User: The target is the putative Se/S carrier protein-like domain-containing protein from the Terrabacteria group.

Target sequence: MLRKKKPAFIIAFDATTQAMATDKLCAKNGLPGRLIPVPREITAGCGFAWKSAPEDKTILIEALTKEGIEWASTHILEI

Starting nanobody binder, numbered sequentially: DVQLQASGGGSVQAGGSLRLSCVASQNILNFDAGGWYRQVPGSQRERVALITPATIIYAGSVEGRFTISRDNAKNSIYLQMNNLKPEDSAVYYCRAHKNRWYWGQGTQVTVSS

The predicted pose of the binder on its target:
């Protein structure tokens, strides 16, 4: 059965420490998303990316910035 | 492609002020985040300030002395640097994020005792 792909907001990282800090921050503050293996379309230094919905972009970028967590790139992908 | 041009560097005596400017080739409303970094030769770059629509953060060493701001009409990000110290001497780089980070060319800031 083929699943219909949906747009997702993806944050890619340069280092594993960034990805793990993001996971910890989001769990602590009830922010949306989860870690996934980085999609093949994305070149990144870290093998994990943060996946959430497209509408979550603003709240996530503000939260990472406020915490001082840097990221490599952001993407909208259908996965 | 996105181009960022940083300017406003120069030489000043300790206690002086400078204002750095970063002009974007695209509307800055298209960017999620902007910021300033600095680098002394032989060292890693250091975050100085970041700005998003709702958030501003500073490095502890510059808080209270530096102010980052955006001017949407001039498509620019600024860094007002007051009460400058010799340890603020560095090449300053602006950056902005739209899907990925873009960097401006550096502008030299030199603070003499």
């Amino acid at each position: 059965m083929l699943r219909k792909k949906k747009p997702a907001f993806i944050i890619a990282f340069d280092a594993t420490t960034q990805a793990m800090a993001t996971d910890k921050l989001c769990a602590k503050n009830g922010l949306p998303g989860r870690l996934i293996p980085v999609p093949r379309e994305i070149t990144a230094g870290c093998g994990f990316a943060w996946k959430s919905a497209p509408e979550d972009k603003t709240i996530l970028i503000e939260a990472l910035t406020k915490e001082g967590i840097e990221w490599a790139s952001t993407h909208i992908l259908e996965i | 492609d996105v181009q960022l041009q940083a300017s406003g560097g120069g030489s000043v005596q300790a206690g002086g002020s400078l204002r750095l400017s970063c002009v974007a080739s695209q509307n800055i409303l298209n960017f999620d985040a902007g910021g300033w970094y600095r680098q002394v030769p032989g060292s890693q770059r250091e975050r100085v300030a970041l700005i998003t629509p709702a958030t501003i953060i500073y490095a502890g060493s510059v808080e209270g002395r530096f102010t980052i701001s955006r001017d949407n009409a001039k498509n620019s990000i600024y860094l007002q640097m007051n009460n400058l110290k010799p340890e603020d001497s560095a090449v300053y780089y602006c950056r902005a994020h739209k899907n990925r980070w873009y960097w401006g060319q550096g502008t030299q800031v030199t603070v003499s005792s």

Expert: All structures and binding effects here are computed predictions, not experimental measurements.

User: The first step puts tyrosine in place of the binder's Ala54 and phenylalanine in place of His97. Would binding be weaker or stronger?

Expert: Stronger, by prediction, so this becomes the incumbent, the design to build on and beat. In the CDR2 loop, Tyr54 keeps alanine's packing and backbone hydrogen bond with target Glu62 and also reaches Thr58. In CDR3, Phe97 gives up a hydrogen bond to target Trp71 but packs against Ser73 as well as Trp71 and Thr74. This step alone cannot divide the credit.

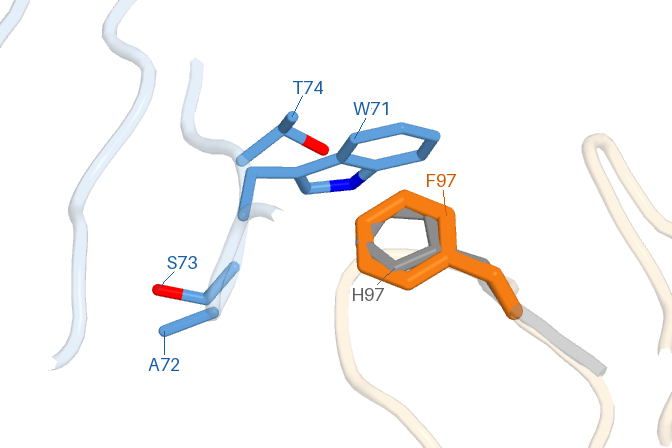
Phenylalanine (orange) in place of His97 (gray), with target Trp71, Ala72, Ser73 and Thr74 in blue. Here and below, any dashes link polar atoms that lie close in one sampled model; some don't hold up in repeat predictions, and the text doesn't count them.

User: What is the expected affinity change with glutamate in place of Thr52?

Expert: A large predicted decrease. Thr52, in CDR2, hydrogen-bonds to target Glu62 and rests against Thr65. The variant cannot be placed reliably on the target, but a longer, negative side chain would plausibly repel Glu62.

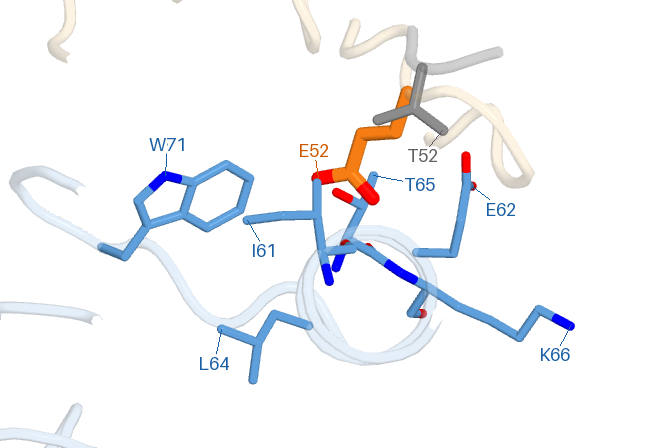
Glutamate in place of Thr52, overlaid on the incumbent's pose near target Glu62 and Thr65.

User: Does leucine in place of Pro53 strengthen binding?

Expert: Yes, it is predicted to, and Leu53 joins the incumbent. Proline only grazes target Glu62, whereas leucine makes a backbone hydrogen bond to it. Proline lacks a backbone NH, so the gain probably comes from giving CDR2 another donor for that carboxylate.

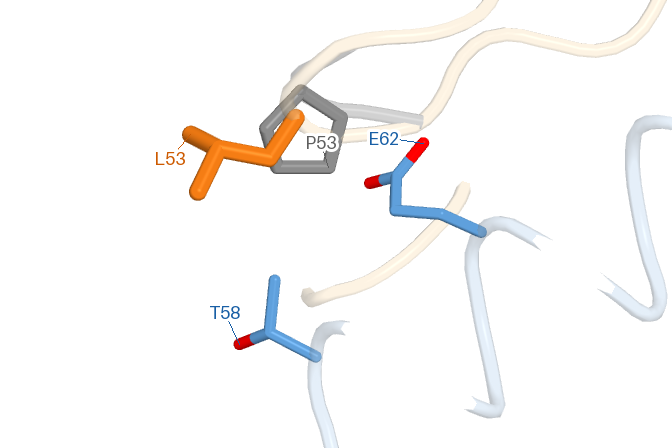
Leucine in place of Pro53, beside target Thr58 and Glu62.

User: Would leucine in place of Phe97 make binding weaker or stronger?

Expert: Much weaker, the predictions say. Leucine still meets target Trp71 but loses Ser73 and Thr74. Elsewhere, binder Arg47 loses its hydrogen bond to the backbone of target Gly68, and binder Thr55 comes off target Thr65. A broad, flat ring seems to cover this stretch of the target better than a branched chain.

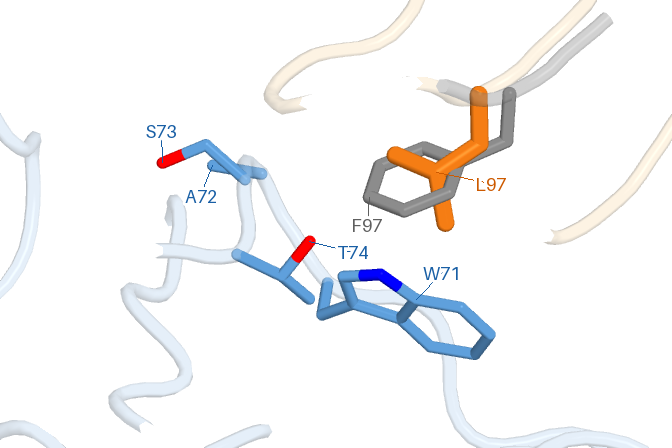
Leucine in place of Phe97, with target Trp71, Ser73 and Thr74.

User: How should affinity change with tyrosine in place of Arg95 and glutamine in place of Arg100?

Expert: It is expected to fall sharply. In the incumbent these CDR3 arginines make only light contact, Arg95 with target Glu70 and Arg100 with target Ala72 and Ser73. Tyr95 finds no lasting partner, and Gln100 just brushes Ala72. Binder Arg47 also loses its bond to Gly68, and its salt bridge to Glu70 gives way to simple packing. Removing positive charge near Glu70 may be the cause, though neither substitution is tested alone.

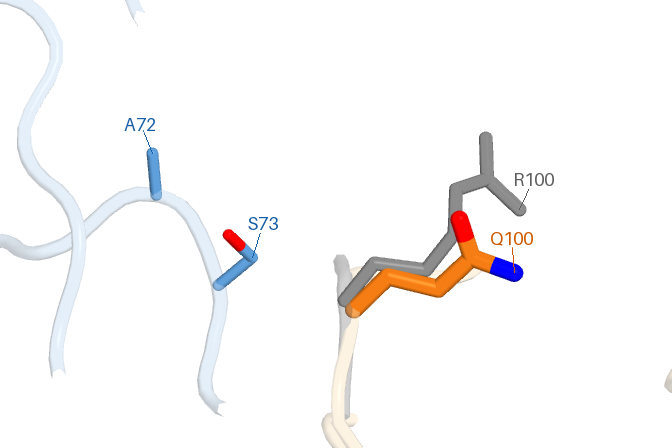
Glutamine in place of Arg100, near target Ala72 and Ser73.

User: Does phenylalanine in place of Leu53 strengthen binding?

Expert: No, modelled binding weakens. The backbone hydrogen bond to target Glu62 disappears, leaving a glancing contact. Phenylalanine has the necessary NH, so perhaps its bulky ring shifts the loop out of alignment.

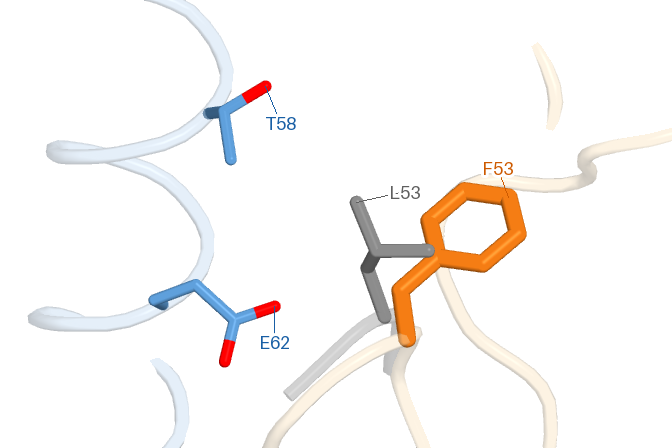
Phenylalanine in place of Leu53, with target Thr58 and Glu62.

User: With histidine back in place of Phe97, would binding be weaker or stronger?

Expert: Weaker, as computed. Histidine regains its hydrogen bond to target Trp71 and still packs against Trp71 and Thr74, but gives up Ser73. This reversal isolates one substitution from the first step, and suggests that phenylalanine's wider nonpolar contact is worth more here than the hydrogen bond.

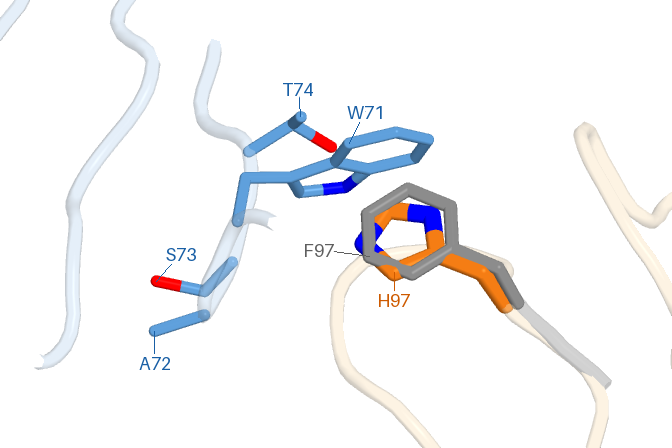
Histidine in place of Phe97, alongside target Trp71, Ser73 and Thr74.

User: What affinity change is expected from proline in place of Leu53 together with alanine in place of Tyr54?

Expert: A predicted decrease. Pro53 loses the backbone hydrogen bond to target Glu62, while Ala54 holds on to Glu62 but no longer reaches Thr58. Binder Ile57 also parts from target Thr65. The result fits the earlier benefit of replacing proline, but does not show whether tyrosine contributes anything itself.

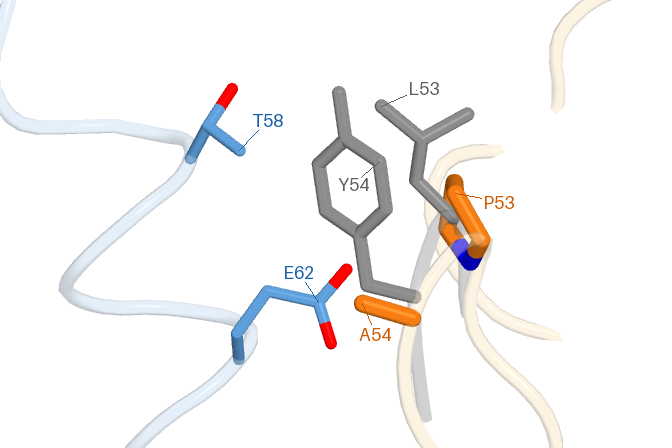
Proline in place of Leu53 and alanine in place of Tyr54, near target Thr58 and Glu62.

User: Does methionine in place of Gly34 strengthen binding?

Expert: Yes, predicted binding improves, and Met34 enters the incumbent. Neither residue at this CDR1 position makes a consistent contact with the target, but the neighboring Ala33 now packs against target Trp71. The effect looks indirect: methionine may fill space within the nanobody or steady a backbone that glycine leaves flexible.

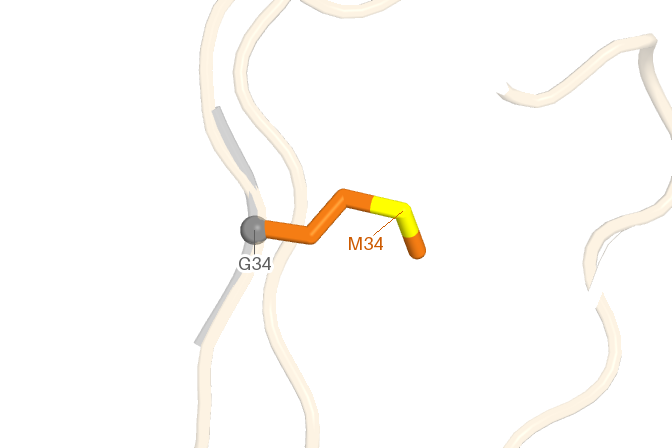
Methionine in place of Gly34, with no target residue near enough to show.

User: Would the variant with alanine in place of Leu53 bind more weakly or more strongly?

Expert: Probably neither; the predictions are roughly equal, and Leu53 stays. Alanine makes the same backbone hydrogen bond to target Glu62. Since proline and phenylalanine both lack that bond and fare worse, the backbone appears to matter more than leucine's side chain.

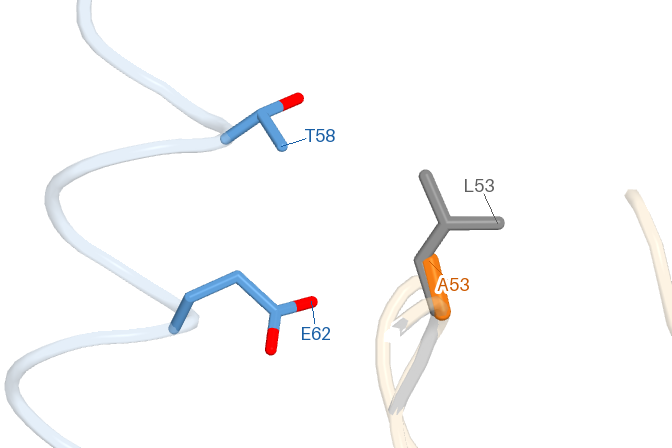
Alanine in place of Leu53, beside target Thr58 and Glu62.

User: What is the expected affinity change with leucine in place of Tyr54?

Expert: None to speak of is predicted, so the incumbent keeps tyrosine. Leucine preserves the packing and backbone hydrogen bond with target Glu62 while losing Thr58. Tyrosine's extra reach therefore seems to add little.

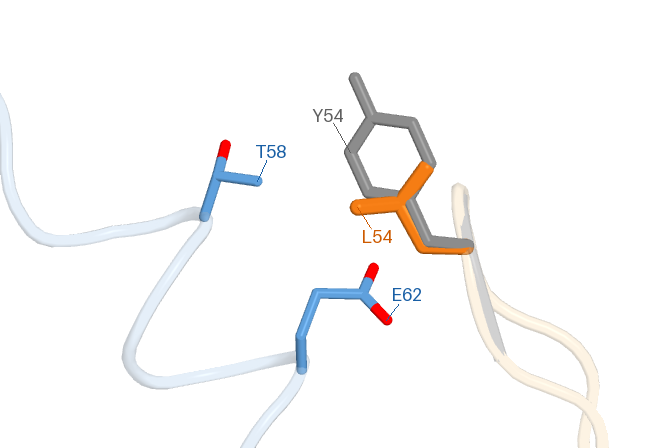
Leucine in place of Tyr54, with target Thr58 and Glu62.

User: Does proline in place of Tyr54 strengthen binding?

Expert: No, computed binding is far weaker. Proline still lies against target Glu62, but the backbone hydrogen bonds to it from binder positions 53, 54 and 55 all vanish. Contact with target Thr58 goes too, as does binder Asp32's packing against target Lys57. Proline removes one NH outright and probably bends the loop so that its neighbors cannot offer theirs.

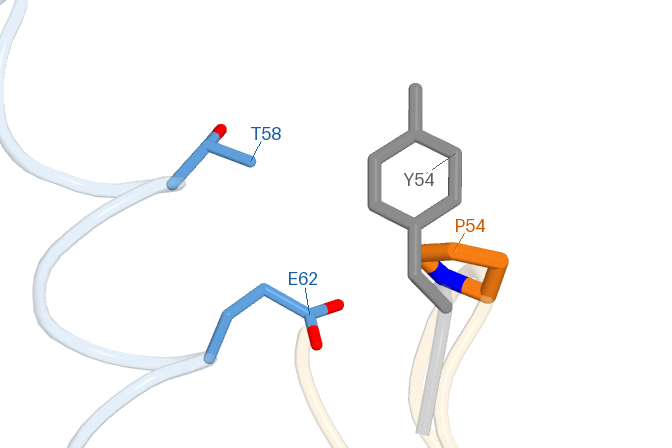
Proline in place of Tyr54, near target Thr58 and Glu62.

User: Would isoleucine in place of Arg100 leave binding weaker or stronger?

Expert: About equal, as modelled, and Arg100 remains. Arginine only skims target Ala72, and isoleucine likewise skims Ala72 and Ser73. The charge here seems dispensable, which points toward Arg95 as the costly loss in the earlier paired substitution, without proving it.

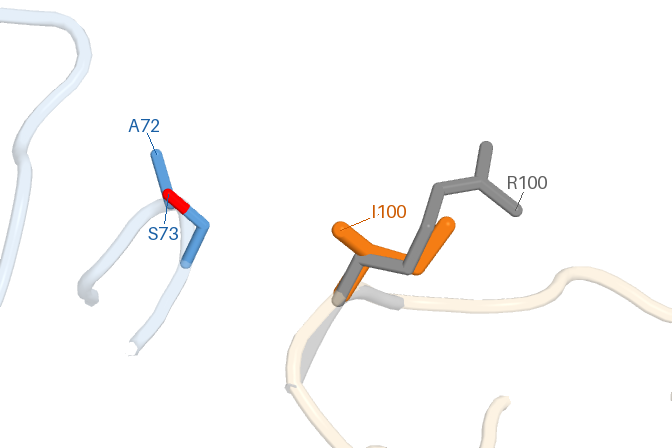
Isoleucine in place of Arg100, beside target Ala72 and Ser73.

User: How is affinity expected to change with isoleucine in place of Thr55?

Expert: It is predicted to drop. Thr55, in CDR2, hydrogen-bonds to target Glu62 through both backbone and side chain, and packs against Thr65 and Lys66. Isoleucine touches all three but makes neither bond. Elsewhere, binder Arg47 moves from target Gly68 to the Thr65 backbone, binder Ile57 gains target Lys66, and binder Ala33 leaves target Trp71. Nonpolar contact apparently cannot replace a hydroxyl beside the carboxylate.

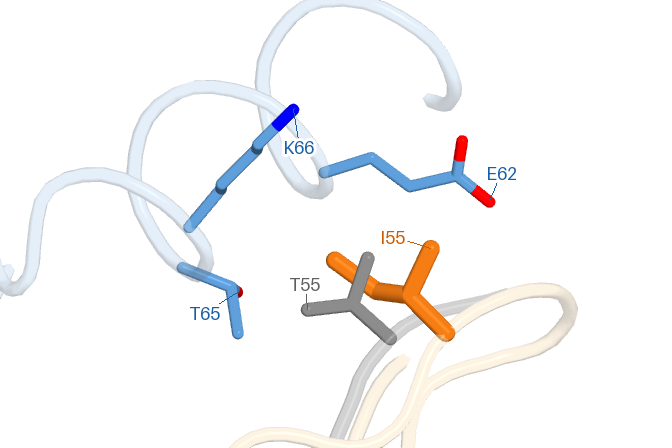
Isoleucine in place of Thr55, with target Glu62, Thr65 and Lys66.

User: Does isoleucine in place of Ala33 strengthen binding?

Expert: No, predicted binding gets weaker, although this CDR1 position keeps target Trp71 and adds Ile61. Binder Thr52 and Ile57 also gain packing against target Glu62 and Lys66, respectively. Meanwhile binder Asp32 stops packing against target Lys57, and binder Arg47 again trades target Gly68 for the Thr65 backbone. The larger side chain may nudge the binder out of position, but the contacts give no clear explanation.

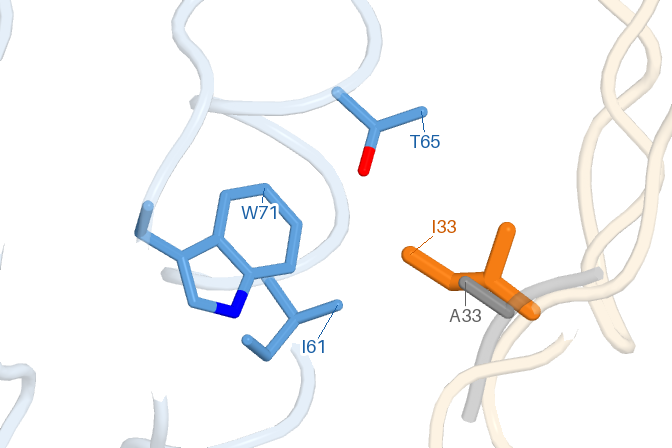
Isoleucine in place of Ala33, among target Ile61, Thr65 and Trp71.

User: Would lysine in place of Asp32 make binding weaker or stronger?

Expert: Far weaker, by prediction. Asp32, in CDR1, forms a salt bridge with target Lys57. Lysine still touches that residue but loses the bridge, and binder Tyr54 slips off target Thr58. The likely reason is that attraction between opposite charges becomes repulsion.

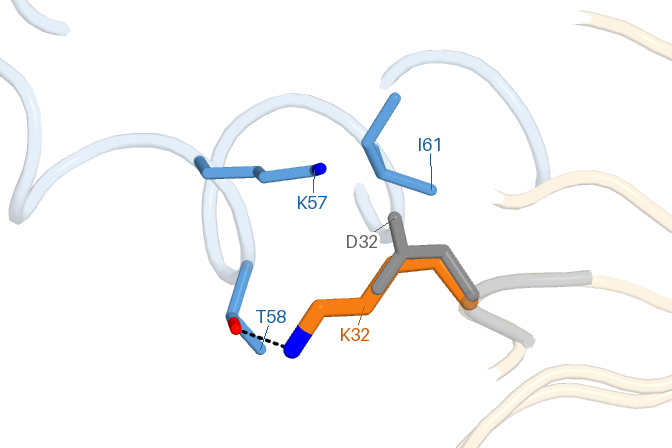
Lysine in place of Asp32, near target Lys57, Thr58 and Ile61.

User: What is the expected affinity change with valine in place of the binder's Ile57?

Expert: Essentially none is predicted, so the incumbent stands. Both residues pack from CDR2 against target Thr65, suggesting that the shorter branched chain suffices. Binder Arg47 loses its hydrogen bond and packing with target Gly68 at no evident cost, so those losses alone are unlikely to explain the earlier setbacks.

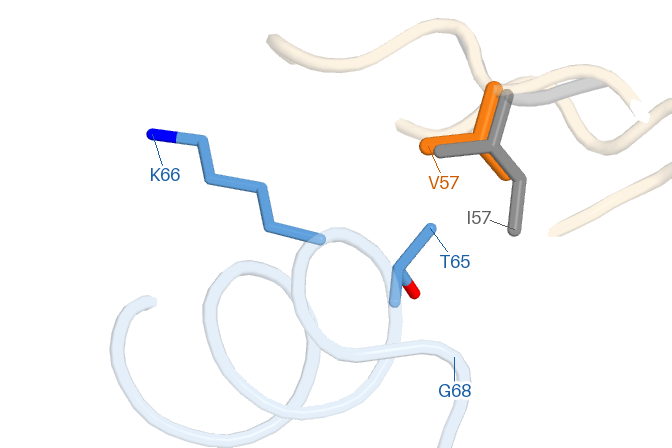
Valine in place of Ile57, with target Thr65, Lys66 and Gly68.

User: Which design comes out best overall?

Expert: The incumbent carrying Met34, Leu53, Tyr54 and Phe97. It is predicted to bind far better than the starting nanobody, and its interface is modelled with confidence.

Final sequence: DVQLQASGGGSVQAGGSLRLSCVASQNILNFDAMGWYRQVPGSQRERVALITLYTIIYAGSVEGRFTISRDNAKNSIYLQMNNLKPEDSAVYYCRAFKNRWYWGQGTQVTVSS

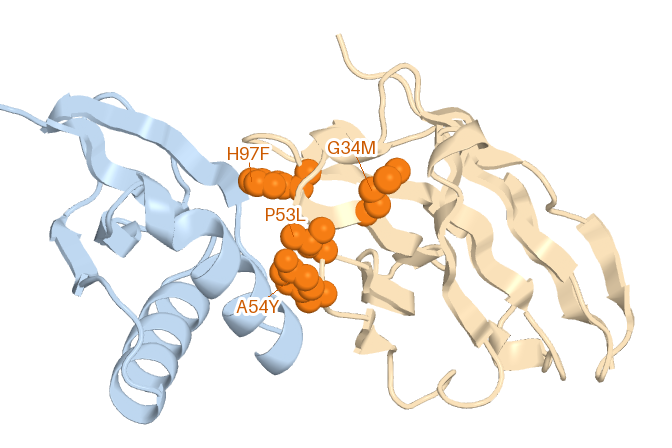
The whole final complex, with the target pale blue, the binder pale orange and the substituted side chains as orange spheres.

User: What does this target want from a binder?

Expert: The predictions favor a CDR2 that surrounds Glu62, on the target's helix, with hydrogen-bond donors: threonines at 52 and 55, and backbone NH groups at 53 through 55. Leucine or alanine suits 53, and tyrosine or leucine suits 54. Isoleucine or valine at 57 covers target Thr65.

They also favor complementary charge, with binder Asp32 facing target Lys57, and binder Arg47 and Arg95 both forming salt bridges to target Glu70 in the final model. Around target Trp71 and the adjoining strand, they prefer phenylalanine at binder position 97 and a small alanine at 33, with Met34 probably helping indirectly. Binder Tyr37, Leu50, Asn99 and Trp101 also make contacts, but their preferences are untested.

The predictions argue against proline at 53 or 54, phenylalanine at 53, glutamate at 52, lysine at 32, isoleucine at 33 or 55, leucine or histidine at 97, and probably the removal of Arg95.